# Nanobody design against a CGGC domain-containing protein

The target is a CGGC domain-containing protein from Eubacteriales: MKIAIVNCLKANGVCTGAACLEAMNRRTKSFAAYEDRDVQLCAFMRCSGCGNMVETDEGMAEKMERLLSMKPDAVHFGKCTEKDGQLCETLRSLKEKLERAGISIVMGTH

The starting nanobody, numbered sequentially along its chain: QVKLQQSGGGLVQPGGSLRLSCAASESISSFIGTGWYRQAPGNQRELVATITRSGIIIYADSVKGRFTISRDNAKNTVYLQMNNLEPGDTAVYYCNLRRFDEYDRRIPYWGQGTQVTVSS

This is the structural model for those sequences.
């Protein structure tokens, strides 16, 4: 089982990623479906910043291409990617493109 | 080693057109992105256009609607069609291909550069 985690760049000032990694390592929260499976984390990425959409920002587009090349089975979006319970606009296009590539999207990591 | 051979360019009058080509020594589908950059004297190199492996195209605002990036995977060649050229488009144009190595380092490969001059 190959997975990736996507987080918000704004959280980078205080977030170490520890809660996401702990949930993954312990198979809790959104990772509970992987109980009794070998899981490989192939990517842990931040977005390129608010407003830097896949369609218009070279860095964000390159992050998406790198993520696609890893061929994950699923991508988990951390709680920090949500605003008022909704995925932030910057990552919406990324999520859509990953879905069109046949990748499962799981909202929330912990 | 990836080698890039650029062709096209030259002197053109305002409103004219040019087509730049960049042929790679290996498959361009192995790169995560291909594109064109330019550098005018006294300025930093800037993005003109890029096309990603999955087909996302990004243009600099200054060339949008006038320039078209394309690629031919069978010929391992990236193109830049430049229409309605302006004196401000005068620069050395570089093609660029990039990919990640086994250590996850972003490795860019640059062409030799081609001069485009738009006479006023």
């Amino acid at each position: 089982m190959k997975i990736a985690i996507v987080n918000c760049l704004k959280a980078n000032g205080v977030c170490t990623g520890a809660a996401c990694l702990e949930a993954m390592n312990r198979r809790t929260k959104s990772f509970a479906a992987y109980e009794d499976r070998d899981v490989q984390l192939c990517a842990f990425m931040r977005c390129s910043g608010c407003g830097n959409m896949v369609e218009t920002d070279e860095g964000m587009a390159e992050k998406m291409e790198r993520l696609l090349s890893m061929k994950p089975d699923a991508v988990h979006f951390g709680k920090c990617t949500e605003k008022d319970g909704q995925l932030c606009e910057t990552l919406r296009s990324l999520k859509e493109k990953l879905e069109r590539a046949g990748i499962s999207i799981v909202m929330g990591t912990h | 080693q990836v080698k890039l051979q650029q062709s096209g360019g030259g002197l053109v009058q305002p409103g004219g057109s040019l087509r730049l080509s960049c042929a790679a020594s290996e498959s361009i589908s192995s790169f995560i992105g291909t594109g064109w950059y330019r550098q005018a004297p006294g300025n930093q190199r800037e993005l003109v256009a890029t096309i990603t492996r999955s087909g996302i195209i990004i243009y600099a605002d200054s060339v949008k609607g006038r320039f078209t990036i394309s690629r031919d995977n069978a010929k391992n060649t990236v193109y830049l069609q430049m229409n309605n050229l302006e004196p401000g488009d005068t620069a050395v144009y570089y093609c660029n291909l990039r990919r990640f190595d086994e250590y996850d380092r972003r490795i860019p490969y640059w062409g030799q550069g081609t001069q485009v001059t738009v006479s006023s």

All structures and changes in binding described here come from computation, not measurement.

## The binder loops along the target's Glu58 to Arg66 stretch

Q: What happens on changing the binder's arginine 106 to isoleucine, in CDR3?

A: The substitution is predicted to weaken binding relative to the parent, the best design so far. Arg106 rests against the target's Glu62 and forms a salt bridge with it. Isoleucine has no charge to offer, a likely reason for the loss, though the mutant cannot be placed reliably on the target.

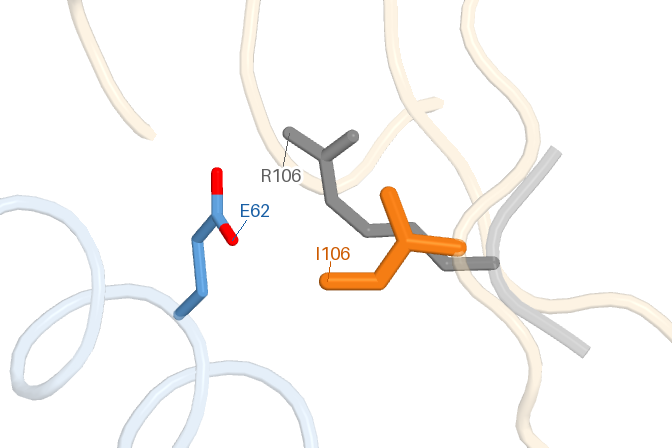
Arginine 106 to isoleucine beside the target's Glu62, with the old side chain gray, the new one orange and the target blue. Here and below, any dashes link polar atoms that lie close in one sampled model; the text goes by what most predictions agree on, which may be fewer bonds.

Q: What about isoleucine 32 to tyrosine together with threonine 34 to methionine, both in CDR1?

A: This pair is predicted to weaken binding. In the parent, Ile32 touches the target's Glu62, while Thr34 has no consistent partner. Both replacements add bulk, but the mutant's position is uncertain and neither can be blamed individually.

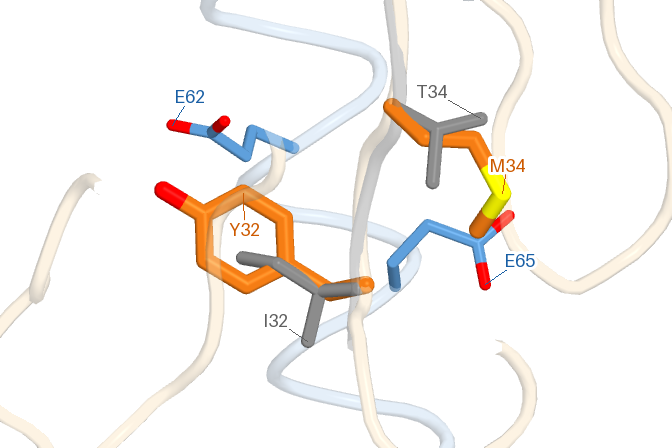
Isoleucine 32 to tyrosine and threonine 34 to methionine, overlaid on the parent's pose near the target's Glu62 and Glu65.

Q: How does isoleucine 57 to valine, in CDR2, fare?

A: Predicted binding stays about the same. Either side chain only grazes the target's Glu55, so the missing methyl group probably has little to do at the interface. The parent is retained.

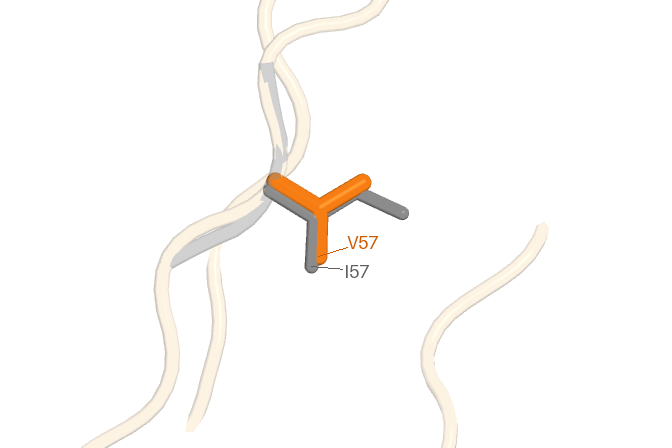
Isoleucine 57 to valine, with no target residue near enough to draw.

Q: And next door, isoleucine 58 to leucine?

A: Here the substitution is predicted to weaken binding. The binder's Ile58 lies along the target's Glu55, Thr56, Asp57 and Glu58, whereas the leucine mutant yields no dependable arrangement. The two side chains are equal in size and similarly hydrophobic, which suggests that isoleucine's branch near the backbone matters for the fit.

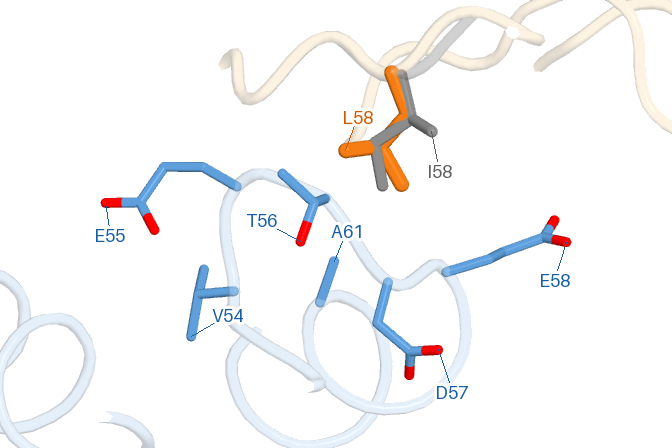
Isoleucine 58 to leucine by the target's Val54, Glu55, Thr56, Asp57, Glu58 and Ala61.

Q: What follows from isoleucine 32 to tyrosine with phenylalanine 100 to leucine?

A: The combination is predicted to weaken binding. The parent's Ile32 meets the target's Glu62, and Phe100, in CDR3, leans on its Arg66. One side chain grows while the other loses its ring, and without a trustworthy model of the complex their effects cannot be separated.

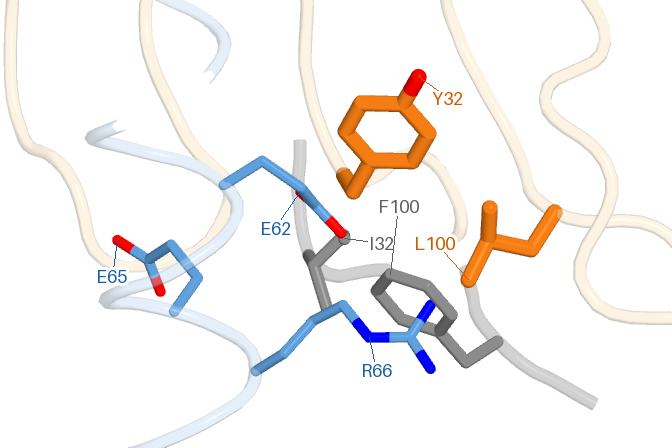
Isoleucine 32 to tyrosine and phenylalanine 100 to leucine near the target's Glu62, Glu65 and Arg66.

Q: What if glycine 33 to methionine accompanies phenylalanine 100 to leucine?

A: Together they are predicted to strengthen binding, and this mutant becomes the parent. Gly33 in CDR1 made no steady contact, but Met33 reaches the target's Ala61 and Glu62, plausibly filling empty space. Leu100 takes over the packing on Arg66. Neither substitution is tested alone, so they share the credit.

Elsewhere, the binder's framework Tyr37 gains packing on the target's Glu58 as Thr50 loses it. The binder's Asp104 adds a backbone hydrogen bond to Arg66, and Arg106 now lies near that same positive residue.

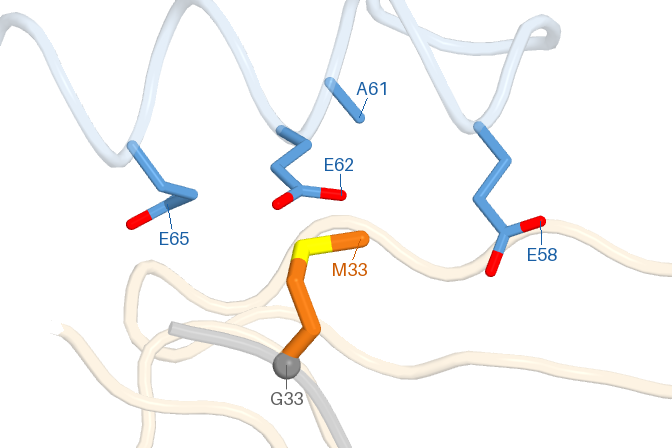
Glycine 33 to methionine among the target's Glu58, Ala61, Glu62 and Glu65.

Q: What does isoleucine 57 to valine do in this new parent?

A: It leaves predicted binding essentially unchanged and is not adopted. Before and after, the residue merely brushes the target's Glu55.

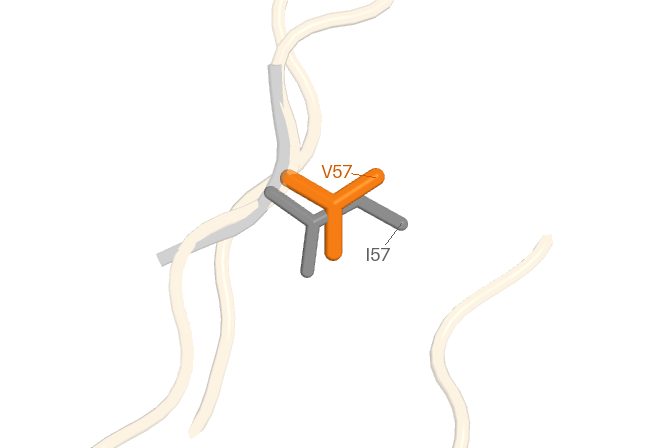
Isoleucine 57 to valine, with no target residue within drawing distance.

Q: What is the effect of methionine 33 to lysine?

A: It is predicted to weaken binding sharply. Met33 sits against the target's Ala61 and Glu62, and the lysine mutant has no convincing placement. Nearby glutamates might seem to invite a positive charge, but a partly buried lysine must shed water, a cost that may go unpaid without a well-aligned salt bridge.

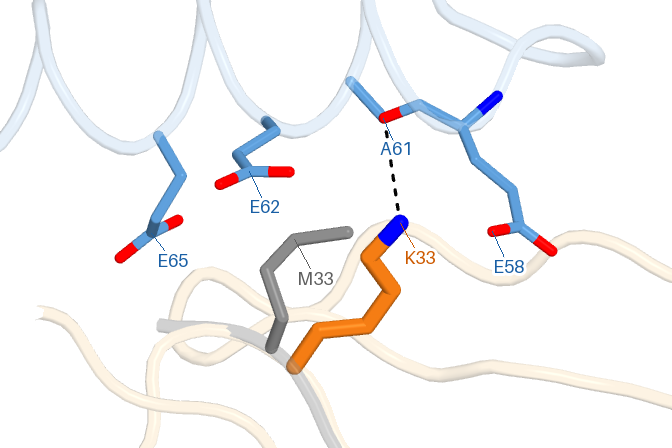
Methionine 33 to lysine among the target's Glu58, Ala61, Glu62 and Glu65.

Q: How does the design respond to aspartate 104 to serine, in CDR3?

A: The substitution is predicted to strengthen binding and is carried forward. Ser104 keeps the backbone hydrogen bond to the target's Arg66 but gives up the salt bridge. Meanwhile, the binder's Arg53 gains a hydrogen bond to the target's Ser69, and its Arg98 gains packing on Glu62. These contacts may outweigh the lost ion pair, and removing a negative charge may also help near such an acidic surface.

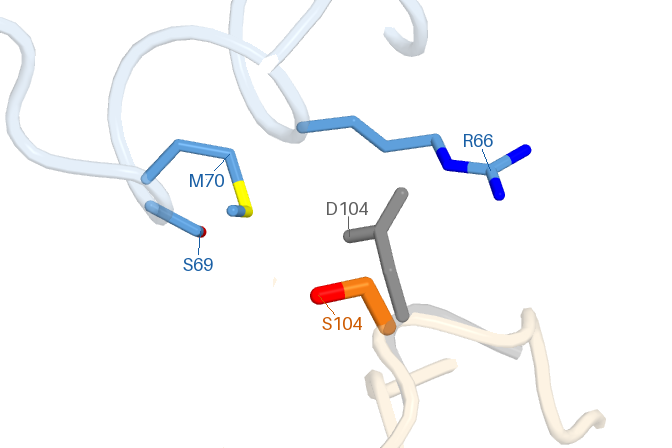
Aspartate 104 to serine near the target's Arg66, Ser69 and Met70.

## CDR2 and the target surface around Glu55 and Glu65

Q: What comes of isoleucine 56 to phenylalanine plus isoleucine 57 to tyrosine?

A: The two are predicted to weaken binding. Ile56 nestles against the target's Val54, Met64 and Lys97, but Phe56 misses Val54. Tyr57, like isoleucine, hardly reaches Glu55. The binder's Ile58 also loses the target's Asp57, although Met33 picks up Ala61. A flat ring may suit the patch around 56 poorly, but the pair leaves that unproven.

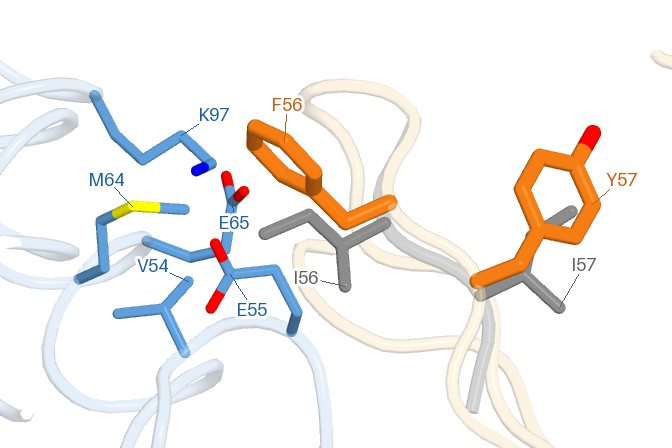
Isoleucine 56 to phenylalanine and isoleucine 57 to tyrosine by the target's Val54, Glu55, Met64, Glu65 and Lys97.

Q: And isoleucine 57 to valine, now that Ser104 is in place?

A: Again, no real change in binding is predicted. Contact with the target's Glu55 remains marginal, and the parent keeps Ile57.

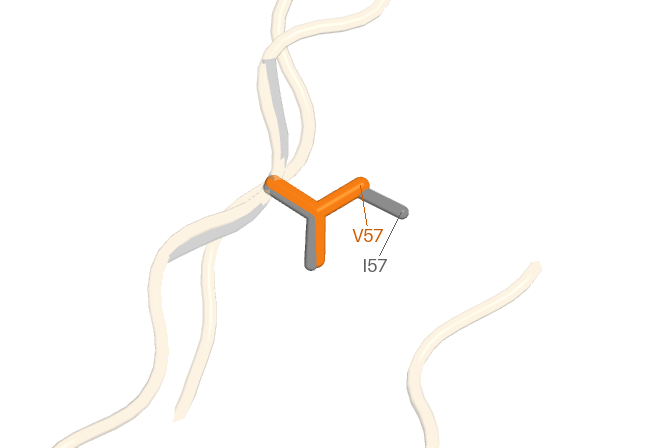
Isoleucine 57 to valine, with no target residue close enough to appear.

Q: What does threonine 52 to serine do?

A: Predicted binding holds roughly level, so Thr52 stays. Serine keeps the hydroxyl group, and with it the hydrogen bond to the target's Glu65, and it still packs there. The binder's Ile32 and Met33 gain contact with the target's Glu62 and Ala61 respectively, without clear benefit. Threonine's methyl group appears dispensable.

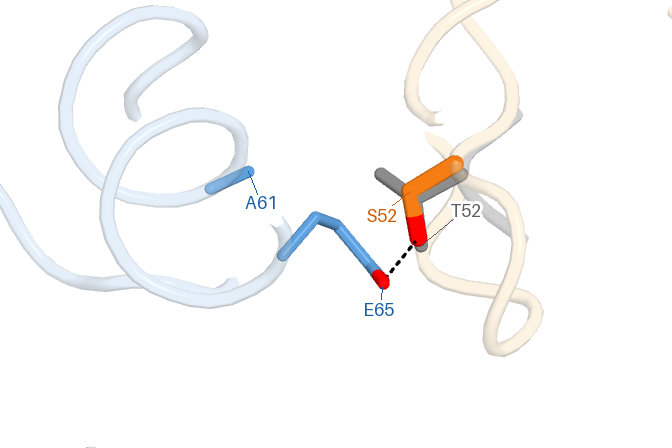
Threonine 52 to serine beside the target's Ala61 and Glu65.

Q: What happens with arginine 53 to asparagine?

A: This mutant is predicted to weaken binding. Arg53 hydrogen-bonds to the target's Ser69, while the shorter Asn53 only skims Glu65. Packing is also lost between the binder's Ile32 and Glu65, and between its Arg98 and Glu62. Arginine's reach probably matters, and its charge may too.

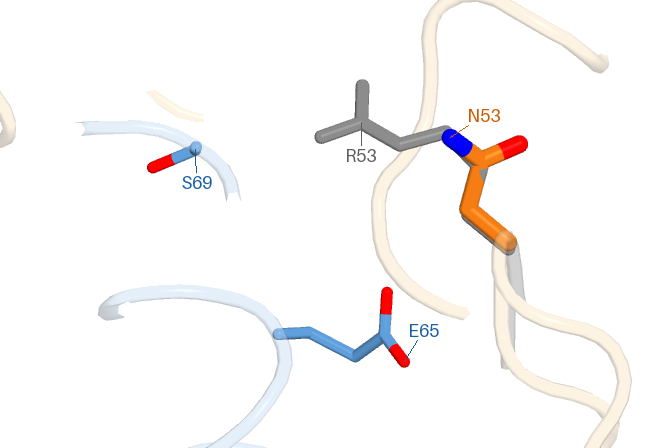
Arginine 53 to asparagine near the target's Glu65 and Ser69.

Q: How about threonine 52 to tyrosine?

A: It is predicted to weaken binding by a large margin. Thr52 both touches and hydrogen-bonds to the target's Glu65, and with tyrosine no reliable complex emerges. Since serine is tolerated, the likely problem is size: tyrosine carries its hydroxyl at the far end of a bulky ring.

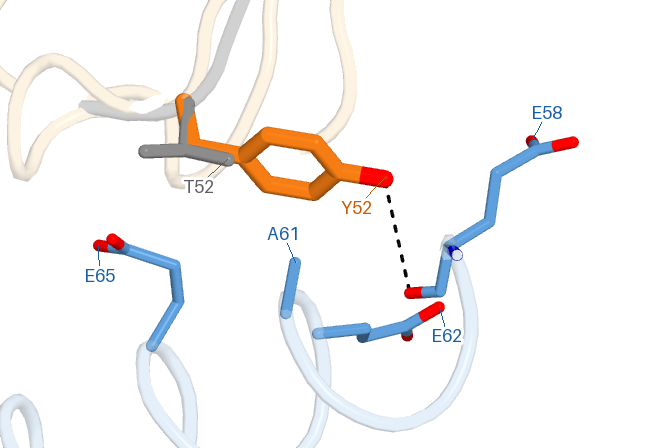
Threonine 52 to tyrosine by the target's Glu58, Ala61, Glu62 and Glu65.

## The three loops around the target's Glu62, Glu65 and Arg66

Q: What does isoleucine 32 to tyrosine do as a single substitution?

A: It is predicted to strengthen binding, giving a new parent. By now Ile32 rests on the target's Glu65 and Arg66. Tyr32 keeps both contacts and adds packing and a hydrogen bond with Glu62, a natural use of a broad ring with a polar tip. The binder's Met33 gains contact with the target's Glu58, and Ser104 trades its backbone hydrogen bond to Arg66 for packing on Met70.

Tyr32 appeared earlier in two unfavorable pairs. Either its partner substitutions or the different parent could account for the contrast.

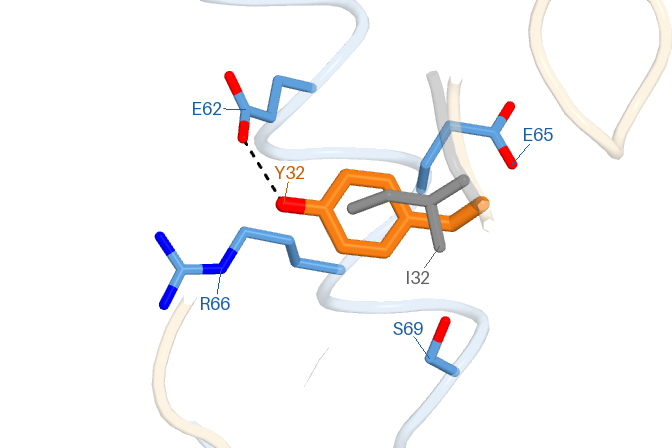
Isoleucine 32 to tyrosine against the target's Glu62, Glu65, Arg66 and Ser69.

Q: What follows from tyrosine 32 to asparagine?

A: The substitution is predicted to weaken binding greatly, and the mutant's placement is unresolved. Asparagine can form hydrogen bonds, but is probably too small to span the target's Glu62, Glu65 and Arg66 as tyrosine does. It also lacks the hydrophobic surface that isoleucine offered.

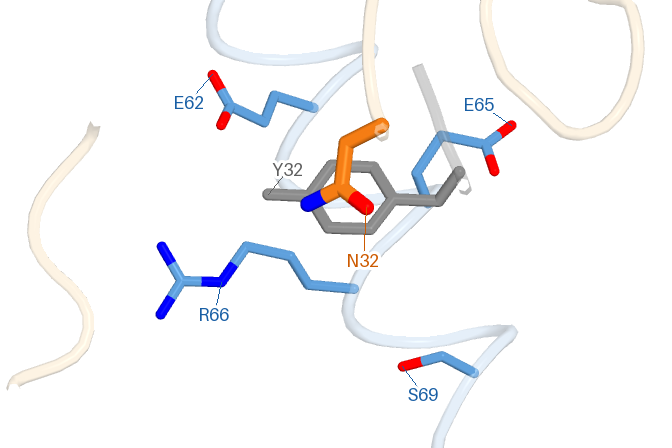
Tyrosine 32 to asparagine by the target's Glu62, Glu65, Arg66 and Ser69.

Q: How does leucine 100 to tryptophan fare?

A: Tryptophan is predicted to weaken binding. It retains leucine's contacts with the target's Arg66 and Ser69 and adds Glu65, while the binder's Ser104 gains a hydrogen bond to Arg66. However, Tyr32 loses its packing on Arg66, Arg53 its hydrogen bond to Ser69, and Arg98 its packing on Glu62. The large ring seems to gain contact at its neighbors' expense.

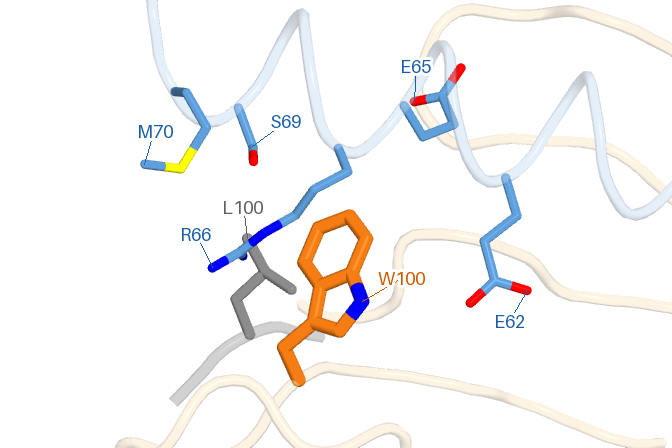
Leucine 100 to tryptophan among the target's Glu62, Glu65, Arg66, Ser69 and Met70.

Q: What about serine 54 to arginine with arginine 106 to isoleucine?

A: This pair is predicted to weaken binding severely, with no credible arrangement on the target. Ser54 in CDR2 hydrogen-bonds to the target's Glu65 through both backbone and side chain, a close fit that arginine might disrupt. Ile106 removes the like charge near Arg66 but also the salt bridge to Glu62. It was unfavorable alone in the starting design, so Arg54's share is unknown.

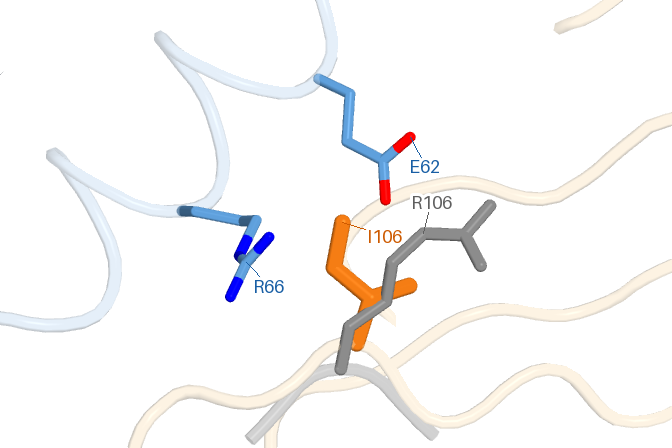
Arginine 106 to isoleucine, with the mutant overlaid on the parent's pose near the target's Glu62 and Arg66.

## The resulting design

The best design overall carries isoleucine 32 to tyrosine, glycine 33 to methionine, phenylalanine 100 to leucine and aspartate 104 to serine. It is predicted to bind far more strongly than the starting nanobody, with moderate confidence in the modelled interface.

Its sequence: QVKLQQSGGGLVQPGGSLRLSCAASESISSFYMTGWYRQAPGNQRELVATITRSGIIIYADSVKGRFTISRDNAKNTVYLQMNNLEPGDTAVYYCNLRRLDEYSRRIPYWGQGTQVTVSS

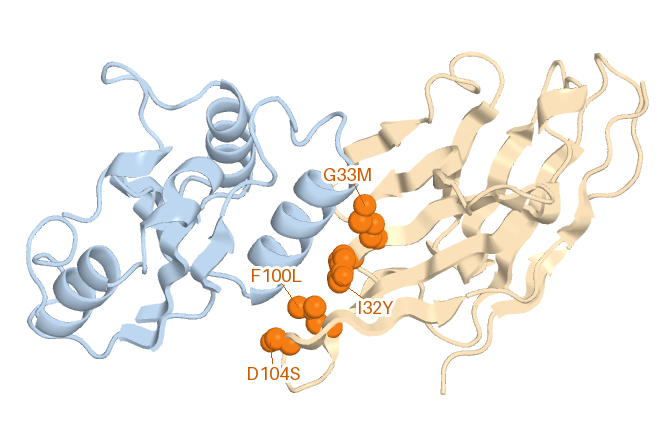
The final complex, with the target pale blue, the binder pale orange and the side chains that differ from the start as orange spheres.

## What this target wants from a binder

The predictions favor a binder that complements the target's helical glutamates, Glu58, Glu62 and Glu65. The binder's Arg98 forms salt bridges with the first two, Arg106 pairs with Glu62, and framework Tyr37 and Leu47 meet Glu58. For Glu65, the preference is for small hydroxyl side chains: threonine or serine at binder position 52, supported by Ser54.

Around these polar contacts, the models favor tyrosine at binder position 32, uncharged methionine at 33 in company with leucine at 100, a long arginine at 53 to reach the target's Ser69, and serine over aspartate at 104. Isoleucines at 56 and 58 cover the target's Val54 to Asp57 loop, with Ile56 also reaching Met64 and Lys97. Position 57 accepts isoleucine or valine.

The predictions argue against bulky rings at binder positions 52 and 100 (tyrosine and tryptophan respectively), lysine at 33, asparagine at 32 or 53, leucine at 58, and giving up Arg106 for isoleucine. On this surface, an added charge or a larger side chain appears useful only where it fits without disturbing the neighboring contacts.